# Mutating a nanobody against a DNA-binding protein

A helical arginine stands out at this site on the target, a DNA-binding protein. The starting nanobody meets it with the backbone of its CDR3 loop.

Target sequence: MLEEKEYKAFMALAKSIRAGQDIRKEYGNDYRIENMVVFAGALHTAYIELYNNWPSVKEVYASLYKLQRHGLVNVNKRGRYRSASFGLSQKGIEYIKSLKGAK

Starting nanobody: QVKLEESGGGSVQAGGSLRLSCAASGHTYGILFMGWFRQVPGKEREGVARIRVRDGKTWYADSVRDRFTISQDNAKNTVYLQMNSLKLEDTAIYYCTLLGADLRGGYWAYDVWGQGTQVTVSS

Modelled complex:
Amino acid sequence: MLEEKEYKAFMALAKSIRAGQDIRKEYGNDYRIENMVVFAGALHTAYIELYNNWPSVKEVYASLYKLQRHGLVNVNKRGRYRSASFGLSQKGIEYIKSLKGAK
Amino acid sequence: QVKLEESGGGSVQAGGSLRLSCAASGHTYGILFMGWFRQVPGKEREGVARIRVRDGKTWYADSVRDRFTISQDNAKNTVYLQMNSLKLEDTAIYYCTLLGADLRGGYWAYDVWGQGTQVTVSS
Repeated sequence: MLEEKEYKAFMALAKSIRAGQDIRKEYGNDYRIENMVVFAGALHTAYIELYNNWPSVKEVYASLYKLQRHGLVNVNKRGRYRSASFGLSQKGIEYIKSLKGAK
Repeated sequence: QVKLEESGGGSVQAGGSLRLSCAASGHTYGILFMGWFRQVPGKEREGVARIRVRDGKTWYADSVRDRFTISQDNAKNTVYLQMNSLKLEDTAIYYCTLLGADLRGGYWAYDVWGQGTQVTVSS
């Protein structure tokens, strides 16, 4: 289904969102996964952590927009910060669950 | 909000060393990562080094591995980039970056970039 680049970017997004949930819990601020968003910088960081590989920023964005076309990622418009934010779609959340429950 | 102040840039002969510093100031719930990118004019920004603040784990681009060392002083919210065995190819603007926690809205983390400091390596 996904090419390797898109799969790695998707897993990095999922990792980044989970890390954000953990941080919010530490501050007493529980936030549902479907409502979590990240900027590409946080995703880029998670990608490096997972794969010990430094993709270009353009490559990360390209993979995220392709994931959006597959319906796995939601992309929010750029705001005052000049950066788009990214979240998991419902289909993306279900995809993660299918990977974990591939048994 | 959070501000980054870089220092330590300058000119050096090939084979030499420089040490960059980046201090973070301002309000944040927490600093998650700090690091360095570099850019040669007309080219894409390139990652150099990153450190995870909570435990000090580091990552390096292949082009600088074993020559550059990132380190931190958490008491000062400061990171350093020790650059040894500098090459002509290391000439670039070096940007400090920070990934901070943000608990407002749907975001959990935000990027901050410094203004950049010039490093010039000559033969």

Numbering runs sequentially along each chain, without an antibody scheme. The binding outcomes and structures here all come from computer prediction, not measurement.

That arginine is the target's Arg24. The binder's CDR3 also covers the target's Met36–Phe39 loop, while CDR1 and CDR2 reach the helix carrying target Thr45 and Glu49. Every mutation is in the binder, and each variant is compared with the template, meaning the best design so far.

## Phe33Trp

Predicted binding is reduced by Phe33Trp in CDR1. The phenylalanine lies against target Thr45 and Glu49, whereas the tryptophan variant has no reliable pose. The larger ring may not fit against this helix, though there are no dependable contacts to confirm that.

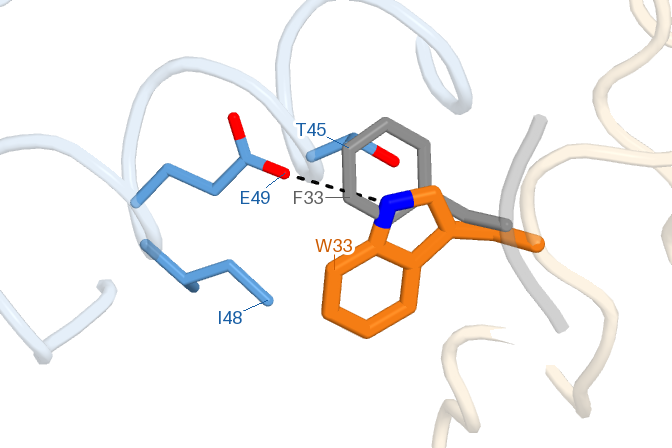
Phe33Trp beside target Thr45, Ile48 and Glu49, with the old side chain gray, the new one orange and target residues blue. The close-ups each come from a single predicted structure, whose polar contacts are dashed; the discussion ignores those that don't recur across predictions.

## Tyr29Phe and Leu103Tyr

Combining Tyr29Phe in CDR1 with Leu103Tyr in CDR3 weakens the modelled interaction. Both original residues rest on target Tyr27, and their backbones hydrogen-bond to target Tyr27 and Arg24, respectively. The variant cannot be placed with confidence, and either the lost hydroxyl or the added ring could be responsible.

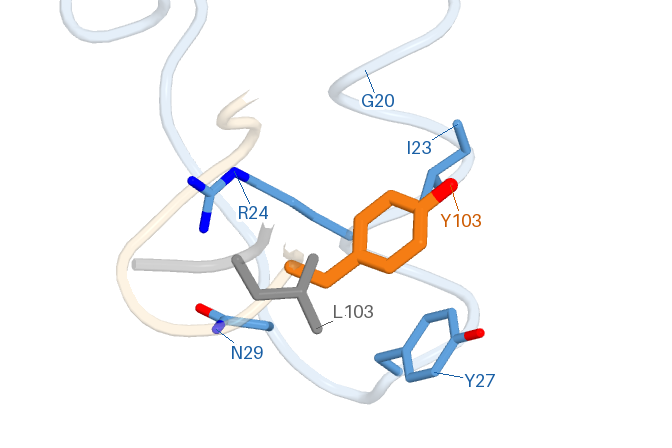
Leu103Tyr laid onto the earlier design's pose, near target Ile23, Arg24 and Tyr27.

## Tyr29Trp and Leu99Lys

Tyr29Trp in CDR1 together with Leu99Lys in CDR3 is predicted to be damaging. In the template, Tyr29 contacts target Tyr27 and Leu99 covers target Ala42 and Thr45. The variant's pose is uncertain. Burying a charge against those small residues could be costly, but so could enlarging the ring at 29.

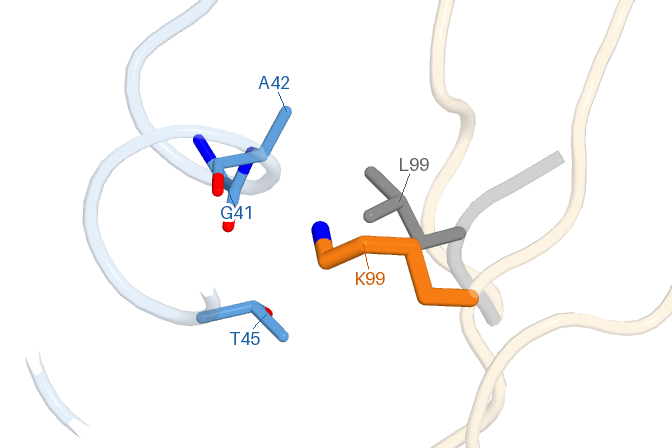
Leu99Lys near target Gly41, Ala42 and Thr45.

## Leu103Val

Predicted binding is essentially unchanged with Leu103Val in CDR3. Valine keeps the contact with target Tyr27 but gives up leucine's packing and backbone hydrogen bond with target Arg24. A smaller hydrophobic group against the ring seems sufficient. The template keeps leucine.

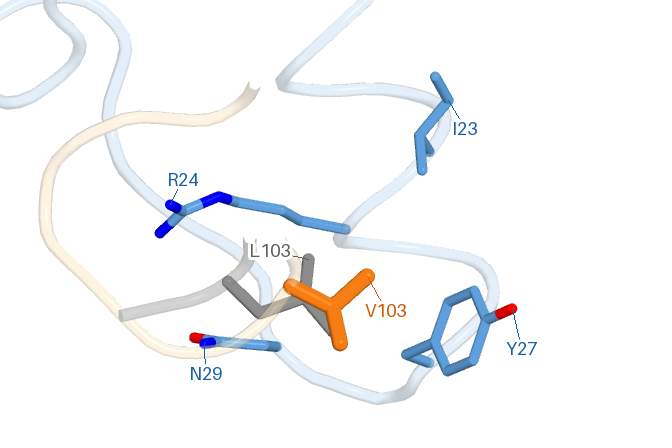
Leu103Val among target Ile23, Arg24, Tyr27 and Asn29.

## Arg50Lys

The modelled interaction gets stronger with Arg50Lys in CDR2. Like arginine, lysine hydrogen-bonds to target Thr45 and touches target Trp54, but it also packs against Thr45. The charge is conserved, so the slimmer side chain may simply fit better. Lys50 enters the template.

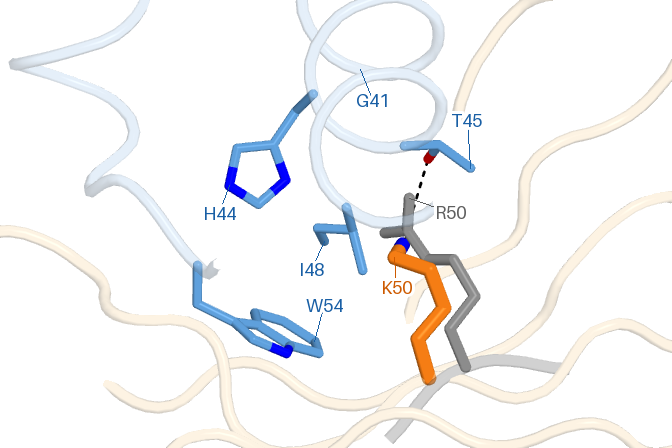
Arg50Lys near target Thr45, Ile48 and Trp54.

## Leu103Asp

Leu103Asp in CDR3 lowers predicted affinity. Leucine contacts target Arg24 and Tyr27, while aspartate only grazes target Arg24 and Tyr31, forming no salt bridge. Binder Gly105 also loses its backbone hydrogen bond to Arg24. A carboxylate is probably a poor replacement for hydrocarbon beside Tyr27.

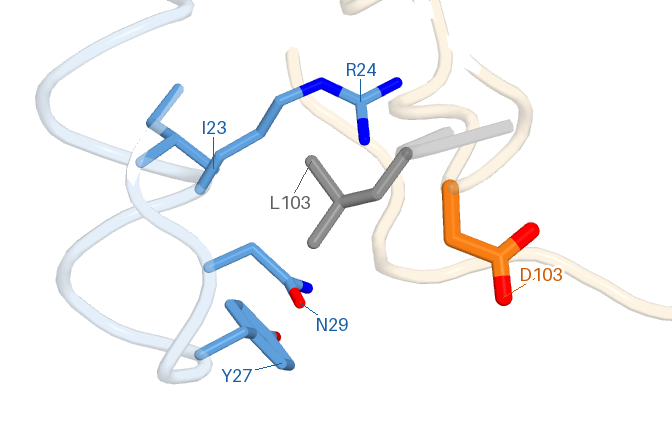
Leu103Asp beside target Ile23, Arg24, Tyr27 and Asn29.

## Asp111Thr

With Asp111Thr in CDR3, predicted binding is reduced. In this template the aspartate only brushes target Phe39 and Gly41, and threonine makes no consistent contact. So small a change in contacts hardly explains the result; aspartate may help shape the loop.

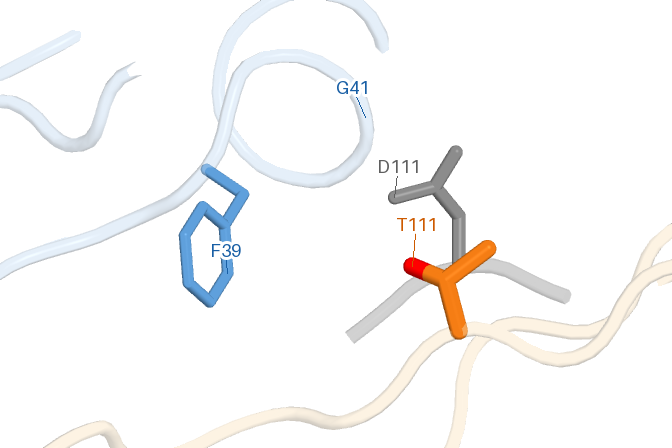
Asp111Thr near target Phe39 and Gly41.

## Trp108Asp

Trp108Asp in CDR3 is predicted to be severely damaging. Tryptophan lies against target Ser16, Gly20, Ile23, Met36 and Val38 and hydrogen-bonds to the Ser16 backbone. With aspartate, no credible pose emerges. A short, charged side chain would presumably leave this largely hydrophobic pocket unfilled.

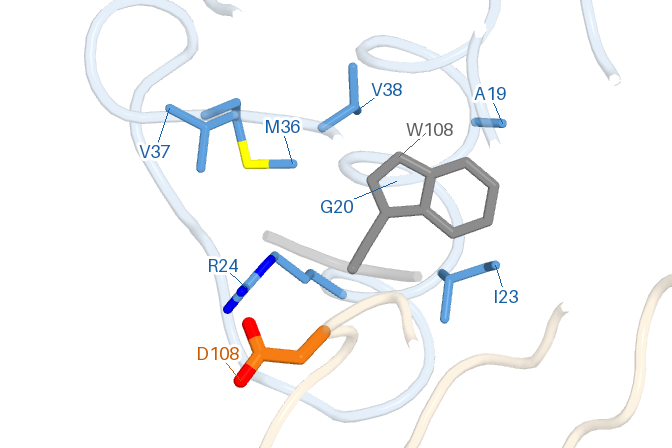
Trp108Asp laid onto the earlier design's pose, near target Gly20, Ile23, Met36 and Val38.

## Gly105Phe

Predicted affinity is far lower with Gly105Phe in CDR3. Glycine's backbone hydrogen-bonds to target Arg24, but phenylalanine finds no lasting contact. Binder Tyr107 also loses its hold on target Arg24, Val37 and Phe39, although Asp111 gains packing on target Gly41. The loop may need glycine's small size or unusual backbone angles.

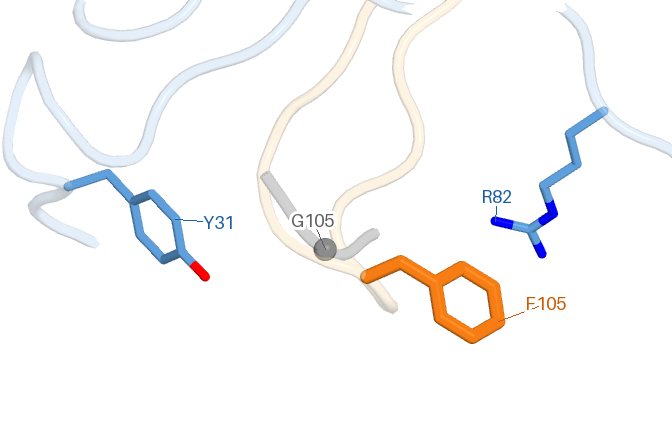
Gly105Phe near target Tyr31 and Arg82.

## Tyr107Val

Tyr107Val in CDR3 improves predicted binding. Tyrosine contacts target Val37 and Phe39 and makes a backbone hydrogen bond to target Arg24. Valine drops that bond but extends the packing to target Val38 and Tyr81, while binder Trp108 gains a backbone-to-backbone hydrogen bond with Val37. A compact, branched residue probably lets the two loops sit closer. Val107 joins Lys50 in the template.

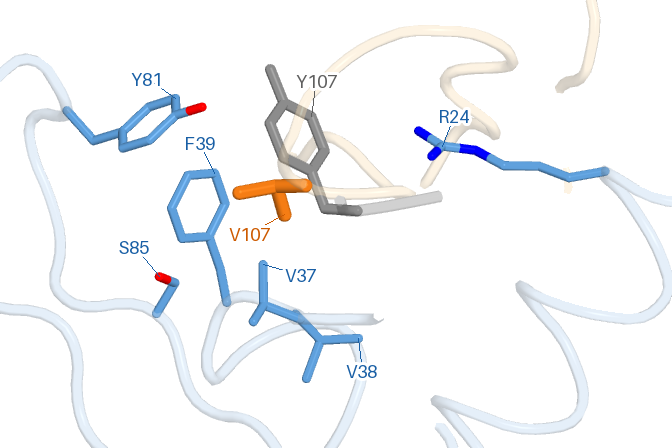
Tyr107Val with target Val37, Val38, Phe39 and Tyr81.

## Leu103Thr

The modelled interaction gets weaker with Leu103Thr in CDR3. Both residues touch target Tyr27 and make backbone hydrogen bonds to target Arg24 and Asn29, and binder Tyr29 even gains packing on Tyr27. The contacts therefore don't explain the loss. Since similarly shaped valine is tolerated in an earlier template, threonine's polarity is a plausible cause.

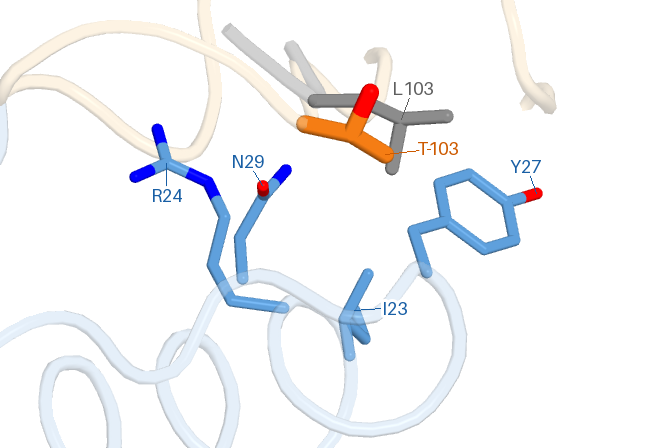
Leu103Thr near target Arg24, Tyr27 and Asn29.

## Gly106Pro

Gly106Pro in CDR3 is predicted to be tolerated, with no clear gain. Glycine just skims target Val37 and Tyr81. Proline makes a backbone-to-backbone hydrogen bond with Val37, and the backbone of binder Arg104 gains one to target Arg24. The loop apparently accepts a rigid residue here, but the template retains glycine.

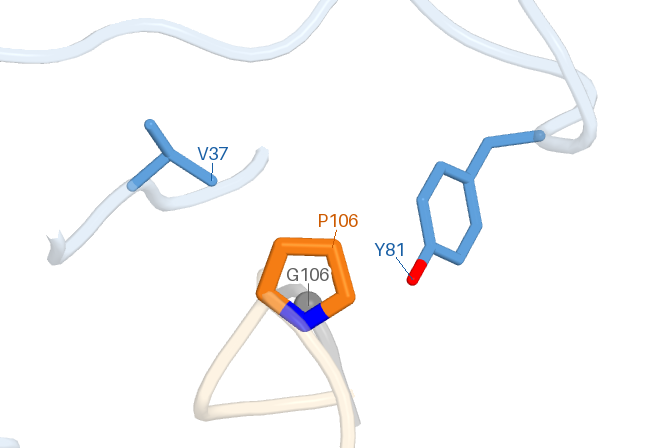
Gly106Pro next to target Val37 and Tyr81.

## Lys50Arg

Reverting CDR2 with Lys50Arg sharply reduces predicted binding. Arginine keeps the hydrogen bond to target Thr45 but trades packing on it for contact with target Trp54. Backbone hydrogen bonds also disappear from binder Tyr60 to target Trp54 and from binder Leu103 to target Arg24. The broad guanidinium group may shift how the whole nanobody sits.

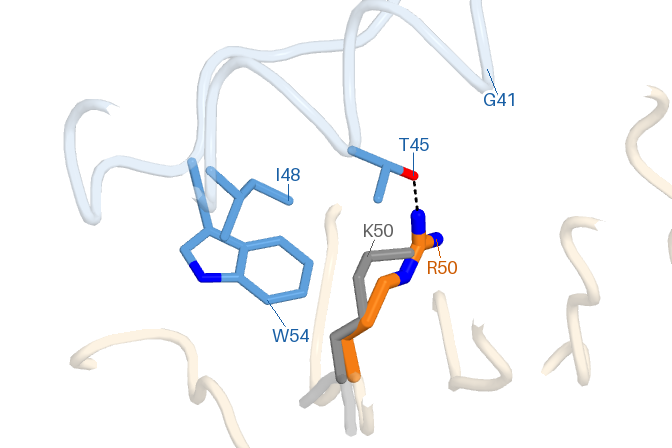
Lys50Arg beside target Thr45, Ile48 and Trp54.

## Lys50Asn

Predicted affinity stays about level with Lys50Asn in CDR2. Asparagine gives up lysine's hydrogen bond and packing with target Thr45 and leans on target Trp54 instead. Neither the charge nor that bond looks essential, so avoiding arginine's bulk may matter more. Lysine stays in the template.

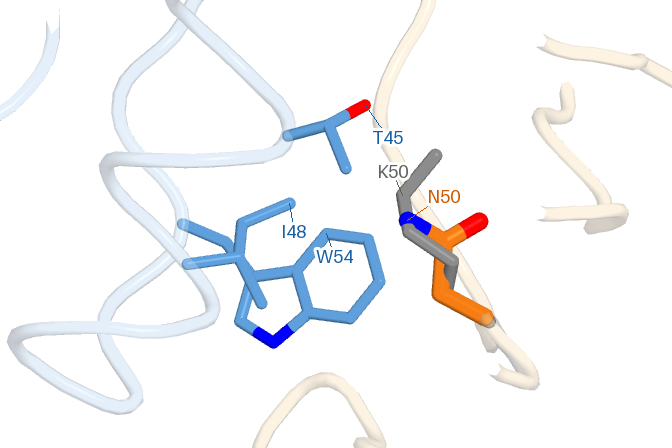
Lys50Asn with target Thr45, Ile48 and Trp54.

## Phe33Arg

Phe33Arg in CDR1 makes the modelled interaction much weaker. Arginine still touches target Thr45 and replaces the ring's packing on target Glu49 with a salt bridge, while binder Val107 loses contact with target Val38. Binder Arg52 already pairs with Glu49 in the template, so another positive charge may add too little to repay the lost ring.

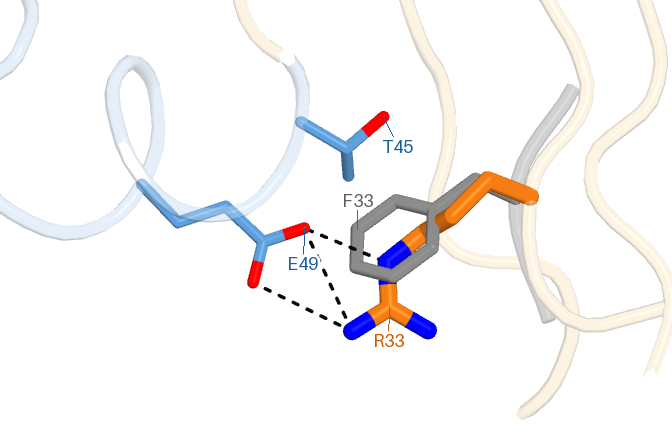
Phe33Arg facing target Thr45 and Glu49.

## Trp108Ile

Predicted binding falls steeply with Trp108Ile in CDR3. Isoleucine touches target Ile17, Gly20, Met36, Val37 and Val38, but lacks tryptophan's packing on target Ile23 and its hydrogen bonds to Ser16 and Val37. Binder Leu103 and Val107 lose contacts too, and new ones from binder Asp102 and Tyr110 to target Tyr81 do not compensate. Hydrophobicity alone seems insufficient: the pocket likely needs the indole's breadth and hydrogen-bond donor.

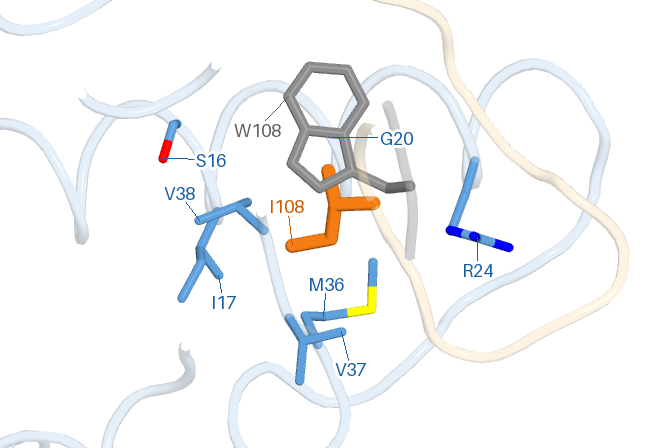
Trp108Ile among target Ser16, Ile17, Gly20, Met36 and Val38.

## Arg52Tyr

Arg52Tyr in CDR2 is predicted to be highly damaging. Arginine forms a salt bridge with target Glu49, while neutral tyrosine makes no persistent contact. A backbone hydrogen bond to target Arg24 also moves from binder Leu103 to Val107. Losing the charge pair is the likeliest explanation.

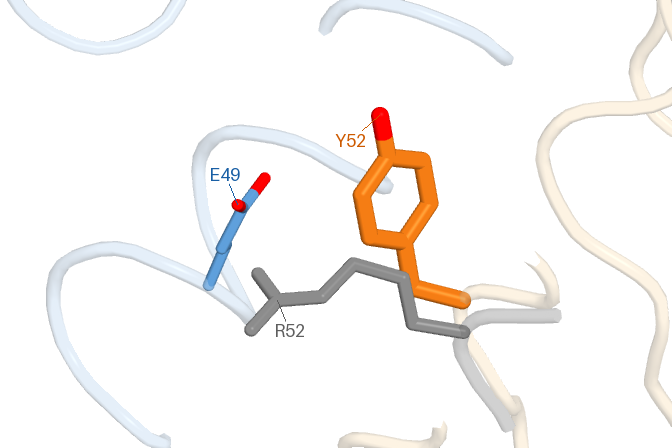
Arg52Tyr opposite target Glu49.

## Asp102Arg and Gly106Pro

Predicted affinity is higher when Asp102Arg and Gly106Pro are combined in CDR3. Position 102 keeps its backbone hydrogen bond to target Arg24, and proline again bonds through the backbone to target Val37. Binder Arg104 and Gly105 gain backbone hydrogen bonds to target Arg24 and Tyr31, respectively, though Val107 loses packing on target Val38.

Proline alone makes little difference on this template, so the gain comes from Arg102 or from the pairing; Arg102 is never tested alone. Both mutations are carried forward.

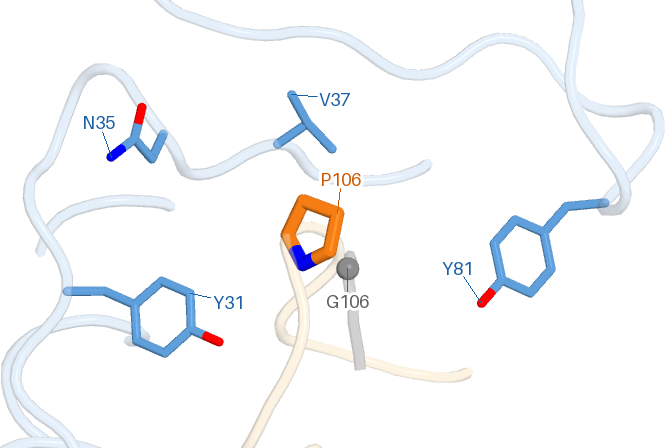
Gly106Pro near target Tyr31, Asn35, Val37 and Tyr81.

## The resulting nanobody

The best design carries Arg50Lys, Asp102Arg, Gly106Pro and Tyr107Val. Its predicted binding is much better than the starting nanobody's, though the modelled interface is only moderately confident.

Final sequence: QVKLEESGGGSVQAGGSLRLSCAASGHTYGILFMGWFRQVPGKEREGVAKIRVRDGKTWYADSVRDRFTISQDNAKNTVYLQMNSLKLEDTAIYYCTLLGARLRGPVWAYDVWGQGTQVTVSS

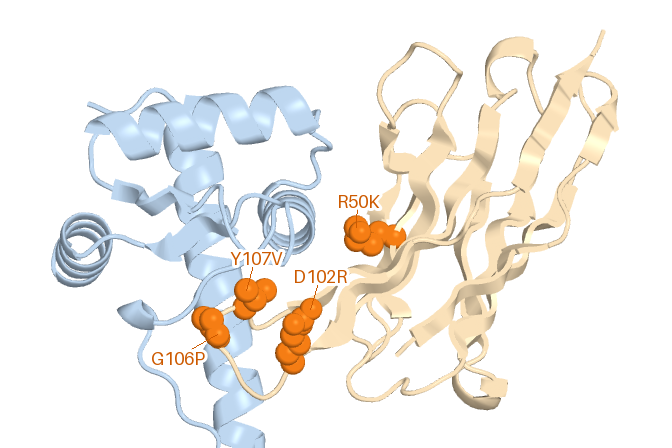
The final complex, with the target pale blue, the binder pale orange and side chains that differ from the start as orange spheres.

## What this target wants from a binder

The predictions favor tryptophan at binder position 108, filling the pocket between the target's Ser16–Ile23 helix and its Met36–Val38 loop. Around it, they favor a CDR3 that offers its backbone to target Arg24 and Val37, with glycine at 105, compact valine at 107, and Arg102 paired with Pro106. Position 103 does best with an aliphatic side chain against target Tyr27, and aspartate is preferred to threonine at 111.

Along the target's Thr45–Glu49 helix, the predictions favor binder Phe33 for packing, Arg52 for the salt bridge, and lysine or asparagine at 50.

They argue against shrinking binder Trp108, adding bulk at 105, putting aspartate or threonine at 103, using arginine at 50, removing the charge at 52, or exchanging Phe33 for tryptophan or arginine.